Substitutions at the Interface of a Nanobody and a PPOX Class Oxidoreductase

The target was a PPOX class F420-dependent oxidoreductase from an unclassified member of the Acidobacteriota, and the binder was a nanobody of 120 residues. Enzymes of this kind use the deazaflavin cofactor F420 in redox reactions.

Target sequence: MAVKIPQALKKILEDKAYGHVVTFNPAGRPELTMVWMDVDGDELLFNTAEGRRKPDNIRRNPRVIVSVQDRNNPQTYAVFHGKARVTDAGADAHIDKLAKRFLGVEKYPYRQPNEKRVIVRIGVERISGYGWS

Starting binder sequence: QVQLQESGGGLVQPGGSLRLSCAASGSIFSIYNMGWYRQDPGKGRELVALIFSNGRIQYAGSVKGRFTISRDNAKNTVYLEMSSLKPEDTAVYYCNAADLVDYDAAIAFWGQGTQVTVSS

Both chains are numbered sequentially from their first residue, so the binder numbers do not follow an antibody numbering scheme. Every structure and every ranking here was computed by a model; none was measured in a laboratory.

The starting design sat on a mixed surface of the target. Met34, Val35, Trp36 and Thr48 of the target lay on strands, with the positive charges of its Arg52 and Lys54 close by. Beside them ran a target loop from Gly104 to Gln112, which presented Tyr110. The binder's third loop (CDR3) covered most of this surface. Its Asp104 formed salt bridges with target Arg52 and Lys54, and its Ala105 and Ala106 lay against target Trp36. From the second loop (CDR2), binder Leu50 and Phe52 rested on target Tyr110, while the framework residues Tyr37, Gly44, Arg45 and Trp110 held the target loop near Val105 and Glu106.

The first mutant carried three CDR3 substitutions, Y103F, D104I and A106P. In the starting design, binder Tyr103 made backbone hydrogen bonds to target Arg52 and Tyr108, Asp104 made the salt bridges just described, and the backbone of Ala106 bonded to target Tyr18 and Trp36. The mutant came out far behind in the prediction, and the starting design was kept. The model gave no reliable placement for the new residues, so contacts cannot explain the result. Replacing an acid that faces two positive charges with a greasy side chain is a plausible cost, but the three changes were not separated.

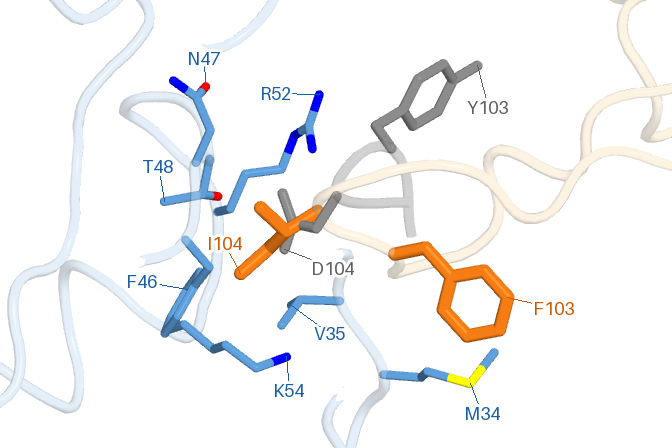
Close-up of Y103F and D104I, with the old side chains gray, the new ones orange and target residues, including Arg52 and Lys54, blue. These views use one predicted model apiece and draw its polar contacts as dashes; some don't hold up in repeat predictions, and the text doesn't count them.

The next mutant combined F52Y, D99E and D104E. Binder Phe52 had packed against target Tyr110, Asp99 had no steady contact with the target, and Asp104 was the residue paired with Arg52 and Lys54. Predicted affinity was higher, and all three substitutions entered the working design. Tyr52 still lay on target Tyr110, and Glu104 kept both salt bridges along with its hydrogen bond to target Thr48. Glu keeps the negative charge of Asp, which probably explains why those bonds survived, but the gain belongs to the group.

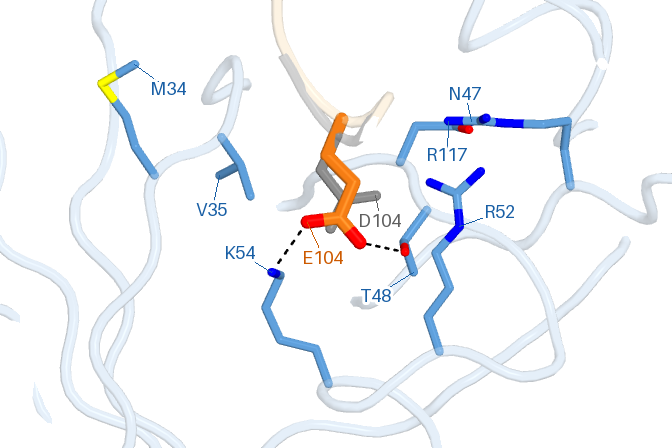
Close-up of D104E beside target residues Thr48, Arg52 and Lys54.

The following mutant took one of these back on its own: E104D, at the position bonded to target Thr48, Arg52 and Lys54. The model ranked it about level with the working design, which stayed as it was. Asp104 kept the salt bridges and added one to target Arg117, while its packing on target Val35 and its backbone bond to Trp36 disappeared. Either acid seemed able to serve here, presumably because both carry the same charge.

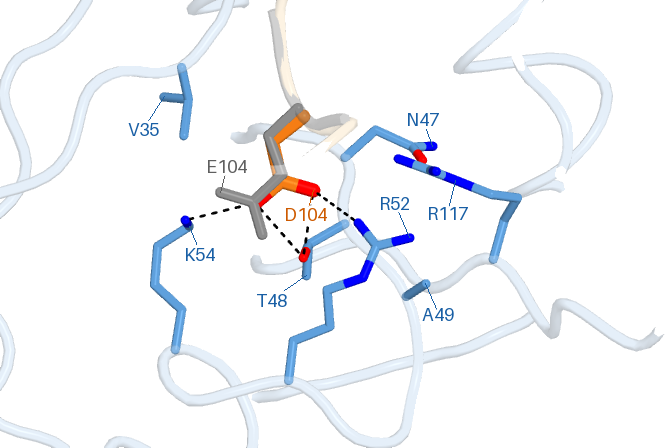
Close-up of E104D beside target residues Thr48, Arg52, Lys54 and Arg117.

L100I and V101F were then made together. Binder Leu100 lay on target Tyr110, and Val101 on target Met34. The pair was expected to enhance affinity, and both substitutions were carried forward. Each new residue touched the same target residue as its predecessor. Phe is larger than Val and offers more surface to Met34, which may have helped, though the two changes were never tested apart.

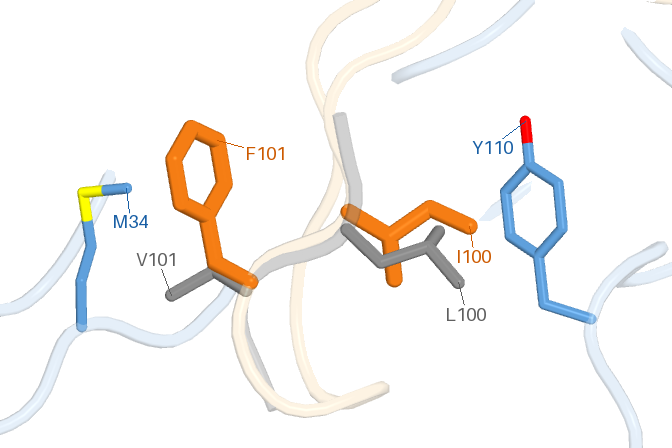
Close-up of L100I and V101F beside target residues Met34 and Tyr110.

I100M and A106F came next. Binder Ile100 packed on target Tyr110, while Ala106 filled a small space against target Trp36 and Tyr110 and bonded through its backbone to Tyr18 and Trp36. The model forecast a large loss, and neither change was kept. Met100 no longer had a steady contact with the target. Phe106 kept the backbone bonds and reached target Tyr108 as well, so added contact did not bring a better ranking; its bulk may have strained the fit.

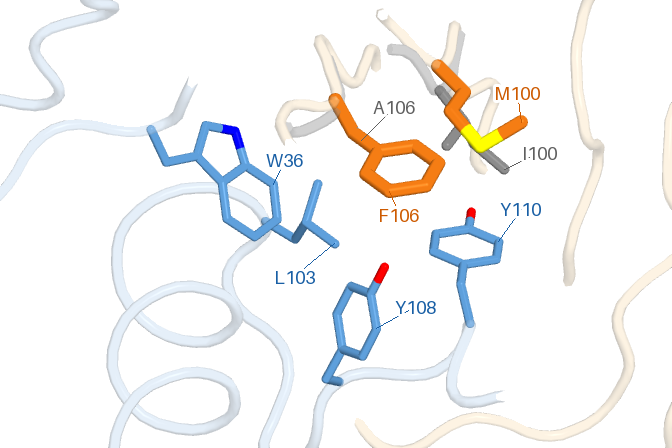
Close-up of I100M and A106F beside target residues Trp36, Tyr108 and Tyr110.

A single substitution followed, N96D, at a CDR3 position where Asn96 of the working design only grazed target Tyr110. This mutant was more likely to bind, by the model, and Asp96 joined the working design. The new side chain met Tyr110 just as lightly as the old one. The listed contacts therefore do not account for the gain.

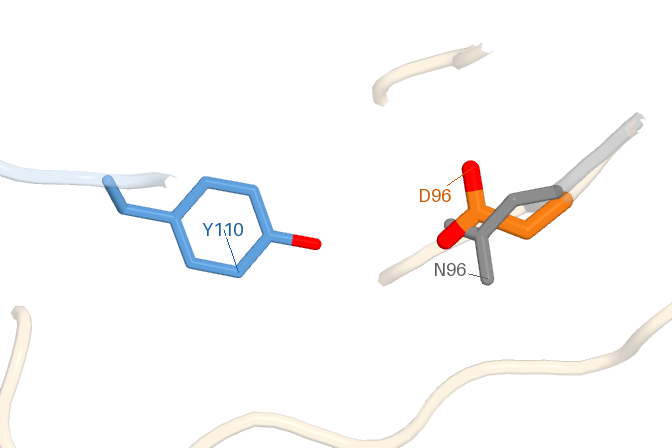
Close-up of N96D beside target residue Tyr110.

Three neighbors changed at once in D102Y, E104L and A105V. Binder Asp102 made a backbone hydrogen bond to target Arg52, Glu104 held its salt bridges, and Ala105 packed on target Tyr18, Val35 and Trp36. The mutant came out behind, and the working design stood. Leu104 packed on target Met34, Val35 and Trp36 but, having no charge, could not pair with Arg52 and Lys54. That loss is a likely contributor, though the other two changes may share the blame.

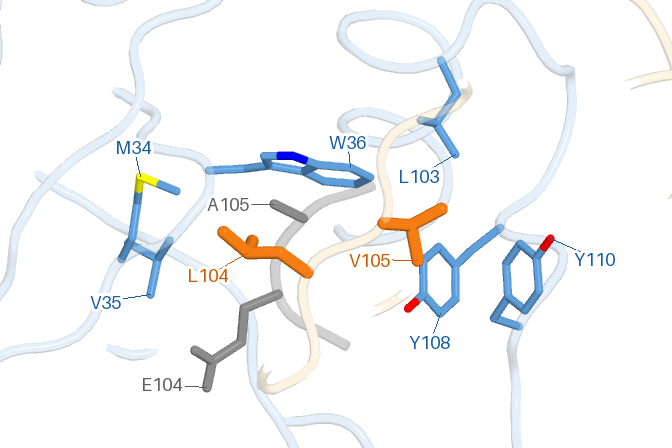
Close-up of E104L and A105V, with the old binder laid onto the new pose, beside target residues Val35, Trp36 and Tyr110.

D102N then altered binder Asp102 alone, replacing its charged side chain with a neutral one of similar size. The prediction barely distinguished this mutant from the working design, and the substitution was not adopted. Asn102 made the same backbone hydrogen bond to target Arg52. Because that bond does not involve the side chain, the charge at 102 probably mattered little.

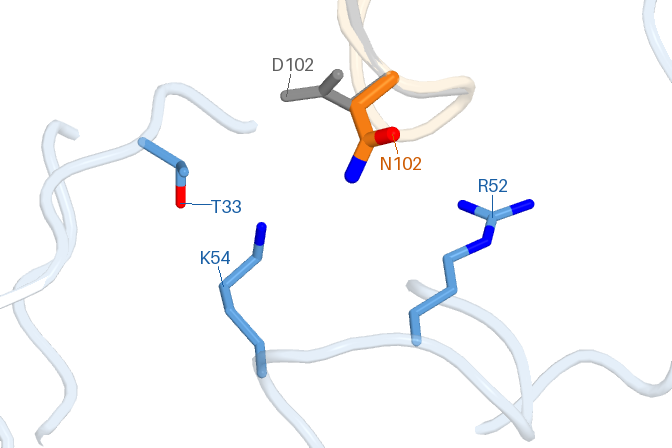
Close-up of D102N beside target residues Arg52 and Lys54.

Y103W and A106V were paired in the next mutant. Binder Tyr103 packed on target Tyr110 and Gln112 and made backbone bonds to Arg52, Tyr108 and Arg117; Ala106 sat against target Trp36 and Tyr110. A loss was predicted, and neither substitution was kept. Trp103 gave up the bond to target Tyr108, and the salt bridge from binder Glu104 to Arg52 was missing. Both new side chains are larger than the old ones, so crowding is a reasonable suspicion.

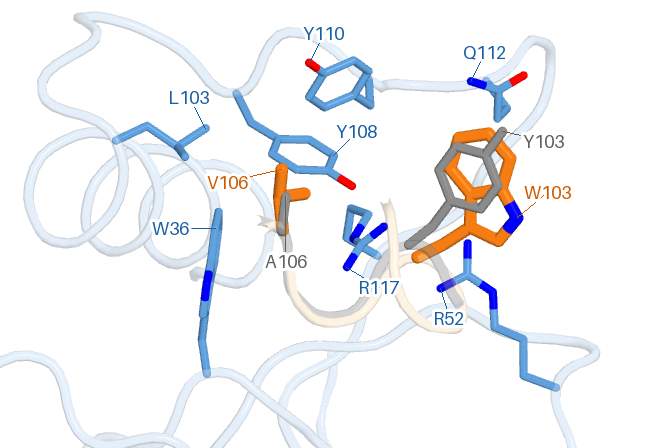
Close-up of Y103W and A106V beside target residues Trp36, Tyr108 and Tyr110.

R56E and A108R exchanged charge at two separate places. Binder Arg56, in CDR2, hydrogen-bonded to target Gln112, and Ala108, late in CDR3, just brushed target Leu103. By the model, this mutant was much less likely to bind, and the working design was retained. No trustworthy pose emerged for either new residue. A long, charged Arg beside greasy Leu103 seems a poor match, but the reversed charge at 56 could equally be at fault.

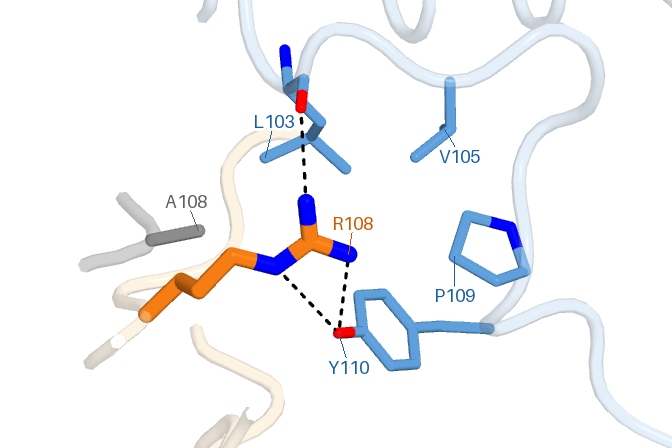
Close-up of A108R beside target residues Leu103, Val105 and Tyr110.

D96G removed the side chain of binder Asp96, which had made only slight contact with target Tyr110. Predicted affinity was lower, and Asp96 stayed. Gly96 had no steady contact with the target, while binder Glu46 and Ile107 each picked up a new one. So small a lost contact hardly explains the drop; the extra backbone freedom that Gly allows may have played a part.

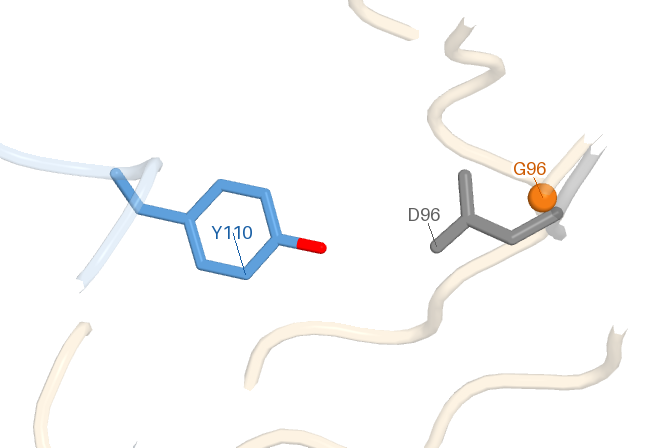
Close-up of D96G beside target residue Tyr110.

Y52H, R56Y and Y103F spanned two loops. Binder Tyr52 packed on target Tyr110, Arg56 bonded to Gln112, and Tyr103 combined packing with its three backbone bonds. The model expected this trio to reduce affinity severely, and it was set aside. His52 and Tyr56 both lacked steady contacts, and Phe103 lost its backbone bond to target Arg117. The emptied CDR2 contacts probably contributed, but no single change can be held responsible.

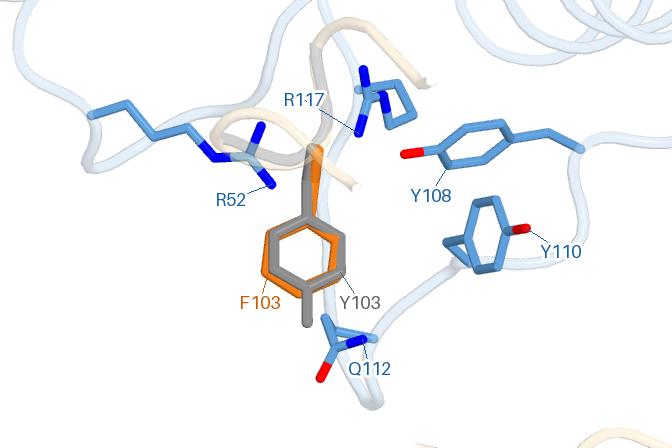
Close-up of Y103F beside target residues Arg52, Tyr108 and Arg117.

A105L enlarged binder Ala105, which lay against target Tyr18, Val35 and Trp36. On its own, this substitution gave a predicted loss, and Ala105 remained. Leu105 touched target Met34, Val35 and Trp36, yet neighboring contacts gave way: Phe101 left Met34, and the backbone bonds from Tyr103 to Arg52 and from Glu104 to Trp36 were gone. The larger side chain seems to have displaced its neighbors.

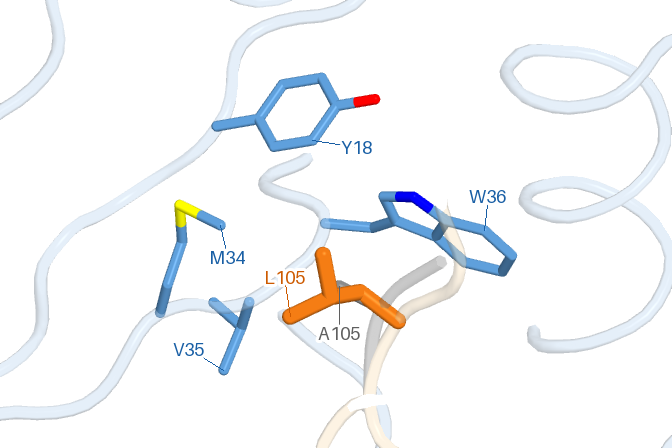
Close-up of A105L beside target residues Tyr18, Met34, Val35 and Trp36.

E104S and A106W put a small polar residue and a very large aromatic one in place of binder Glu104, the salt-bridge residue, and Ala106, the small residue on target Trp36. The mutant fell far behind in the prediction, and the working design was unchanged. Ser104 still bonded to target Thr48 but, being uncharged, lost both salt bridges. Trp106 gained contact with target Tyr108. The lost charge and the added bulk are both plausible causes, and they were not separated.

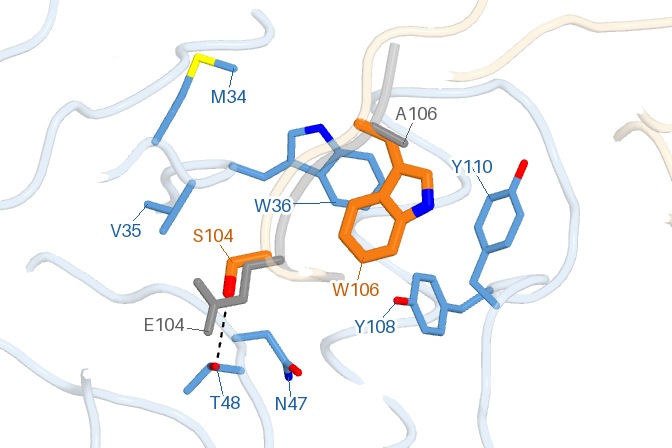
Close-up of E104S and A106W beside target residues Trp36, Thr48, Tyr108 and Tyr110.

Y52H was next made alone, at the CDR2 position where binder Tyr52 packed on target Tyr110. It was expected to reduce affinity, and Tyr52 was kept. His52 met Tyr110 only slightly, and binder Arg56 lost its hydrogen bond to target Gln112. The smaller ring of His probably covers less of Tyr110.

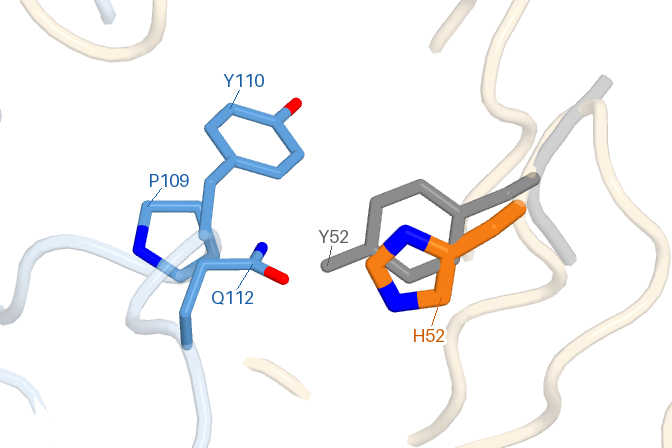
Close-up of Y52H beside target residues Pro109, Tyr110 and Gln112.

A106L tested a medium-sized greasy side chain by itself where binder Ala106 packed on target Trp36 and Tyr110. This mutant, too, was less likely to bind, by the model, and was not carried forward. Leu106 kept the backbone bonds and added contact with target Leu103, but binder Tyr103 lost its packing on Gln112 and its bond to Arg117. The space around 106 appears too tight for the extra bulk.

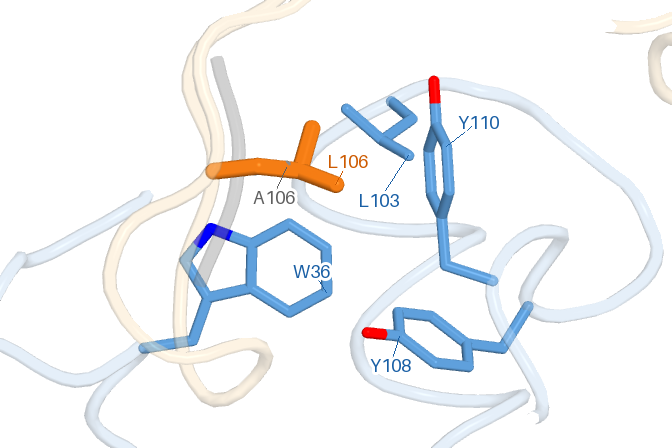
Close-up of A106L beside target residues Trp36, Leu103 and Tyr110.

E104D and A106G shortened the acid at binder position 104 and removed the side chain at 106. The prediction put the pair behind, and the working design kept Glu104 and Ala106. Asp104 held its salt bridges and added one to target Arg117. Gly106 retained the backbone bonds but no longer packed on target Trp36 or Tyr110. Since E104D alone had made little difference in an earlier background, the lost packing at 106 is the likelier cost, though not a proven one.

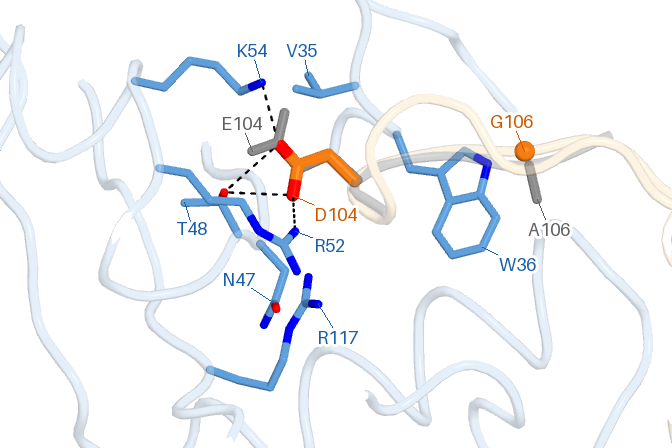
Close-up of E104D and A106G beside target residues Trp36, Thr48, Arg52, Lys54 and Arg117.

The best design was therefore the one that gained N96D, and it carried F52Y, N96D, D99E, L100I, V101F and D104E relative to the start. Its predicted affinity was far higher than that of the starting design, and the model was confident of its interface.

Best binder sequence: QVQLQESGGGLVQPGGSLRLSCAASGSIFSIYNMGWYRQDPGKGRELVALIYSNGRIQYAGSVKGRFTISRDNAKNTVYLEMSSLKPEDTAVYYCDAAEIFDYEAAIAFWGQGTQVTVSS

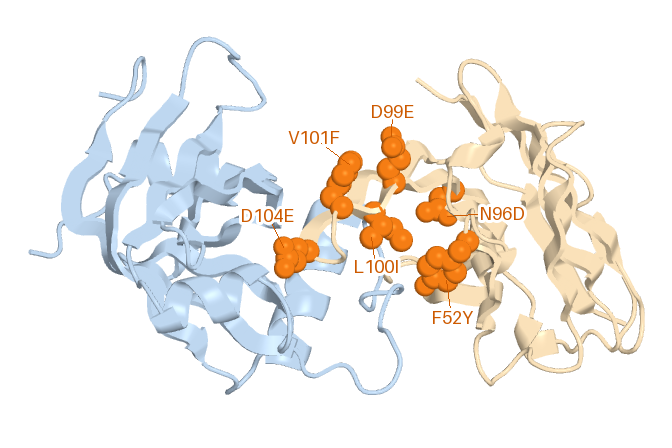
The whole final complex, with the target pale blue, the binder pale orange and the side chains that differ from the start shown as orange spheres.

For this target, the predictions favor a binder whose CDR3 meets the strands with small residues and one well-placed acid. At position 104 they favor Asp or Glu, facing target Arg52 and Lys54; the uncharged Ile, Leu and Ser appeared only in losing mutants, always with other changes. At 105 and 106 they favor Ala. Leu lost at each position when tested alone, and every other residue tried at 106, from Gly to Trp, belonged to a mutant that ranked lower. More contact at these two positions did not mean a better design.

Around target Tyr110, the predictions favor Tyr over His at 52 and a greasy residue at 100. Ile100 arrived together with Phe101, which covers target Met34, so their shares of the gain are unknown. Tyr103 and Arg56 are best left alone, although their replacements were tried only in combination. Asp at 96 outranked both Asn and Gly for reasons the contacts do not show, while at 102 Asp and Asn were nearly equal. The framework contacts of Tyr37, Gly44, Arg45 and Trp110 with the target loop were never varied, so their importance remains untested. What the predictions warn against is bulk at 105 and 106 and the loss of negative charge at 104.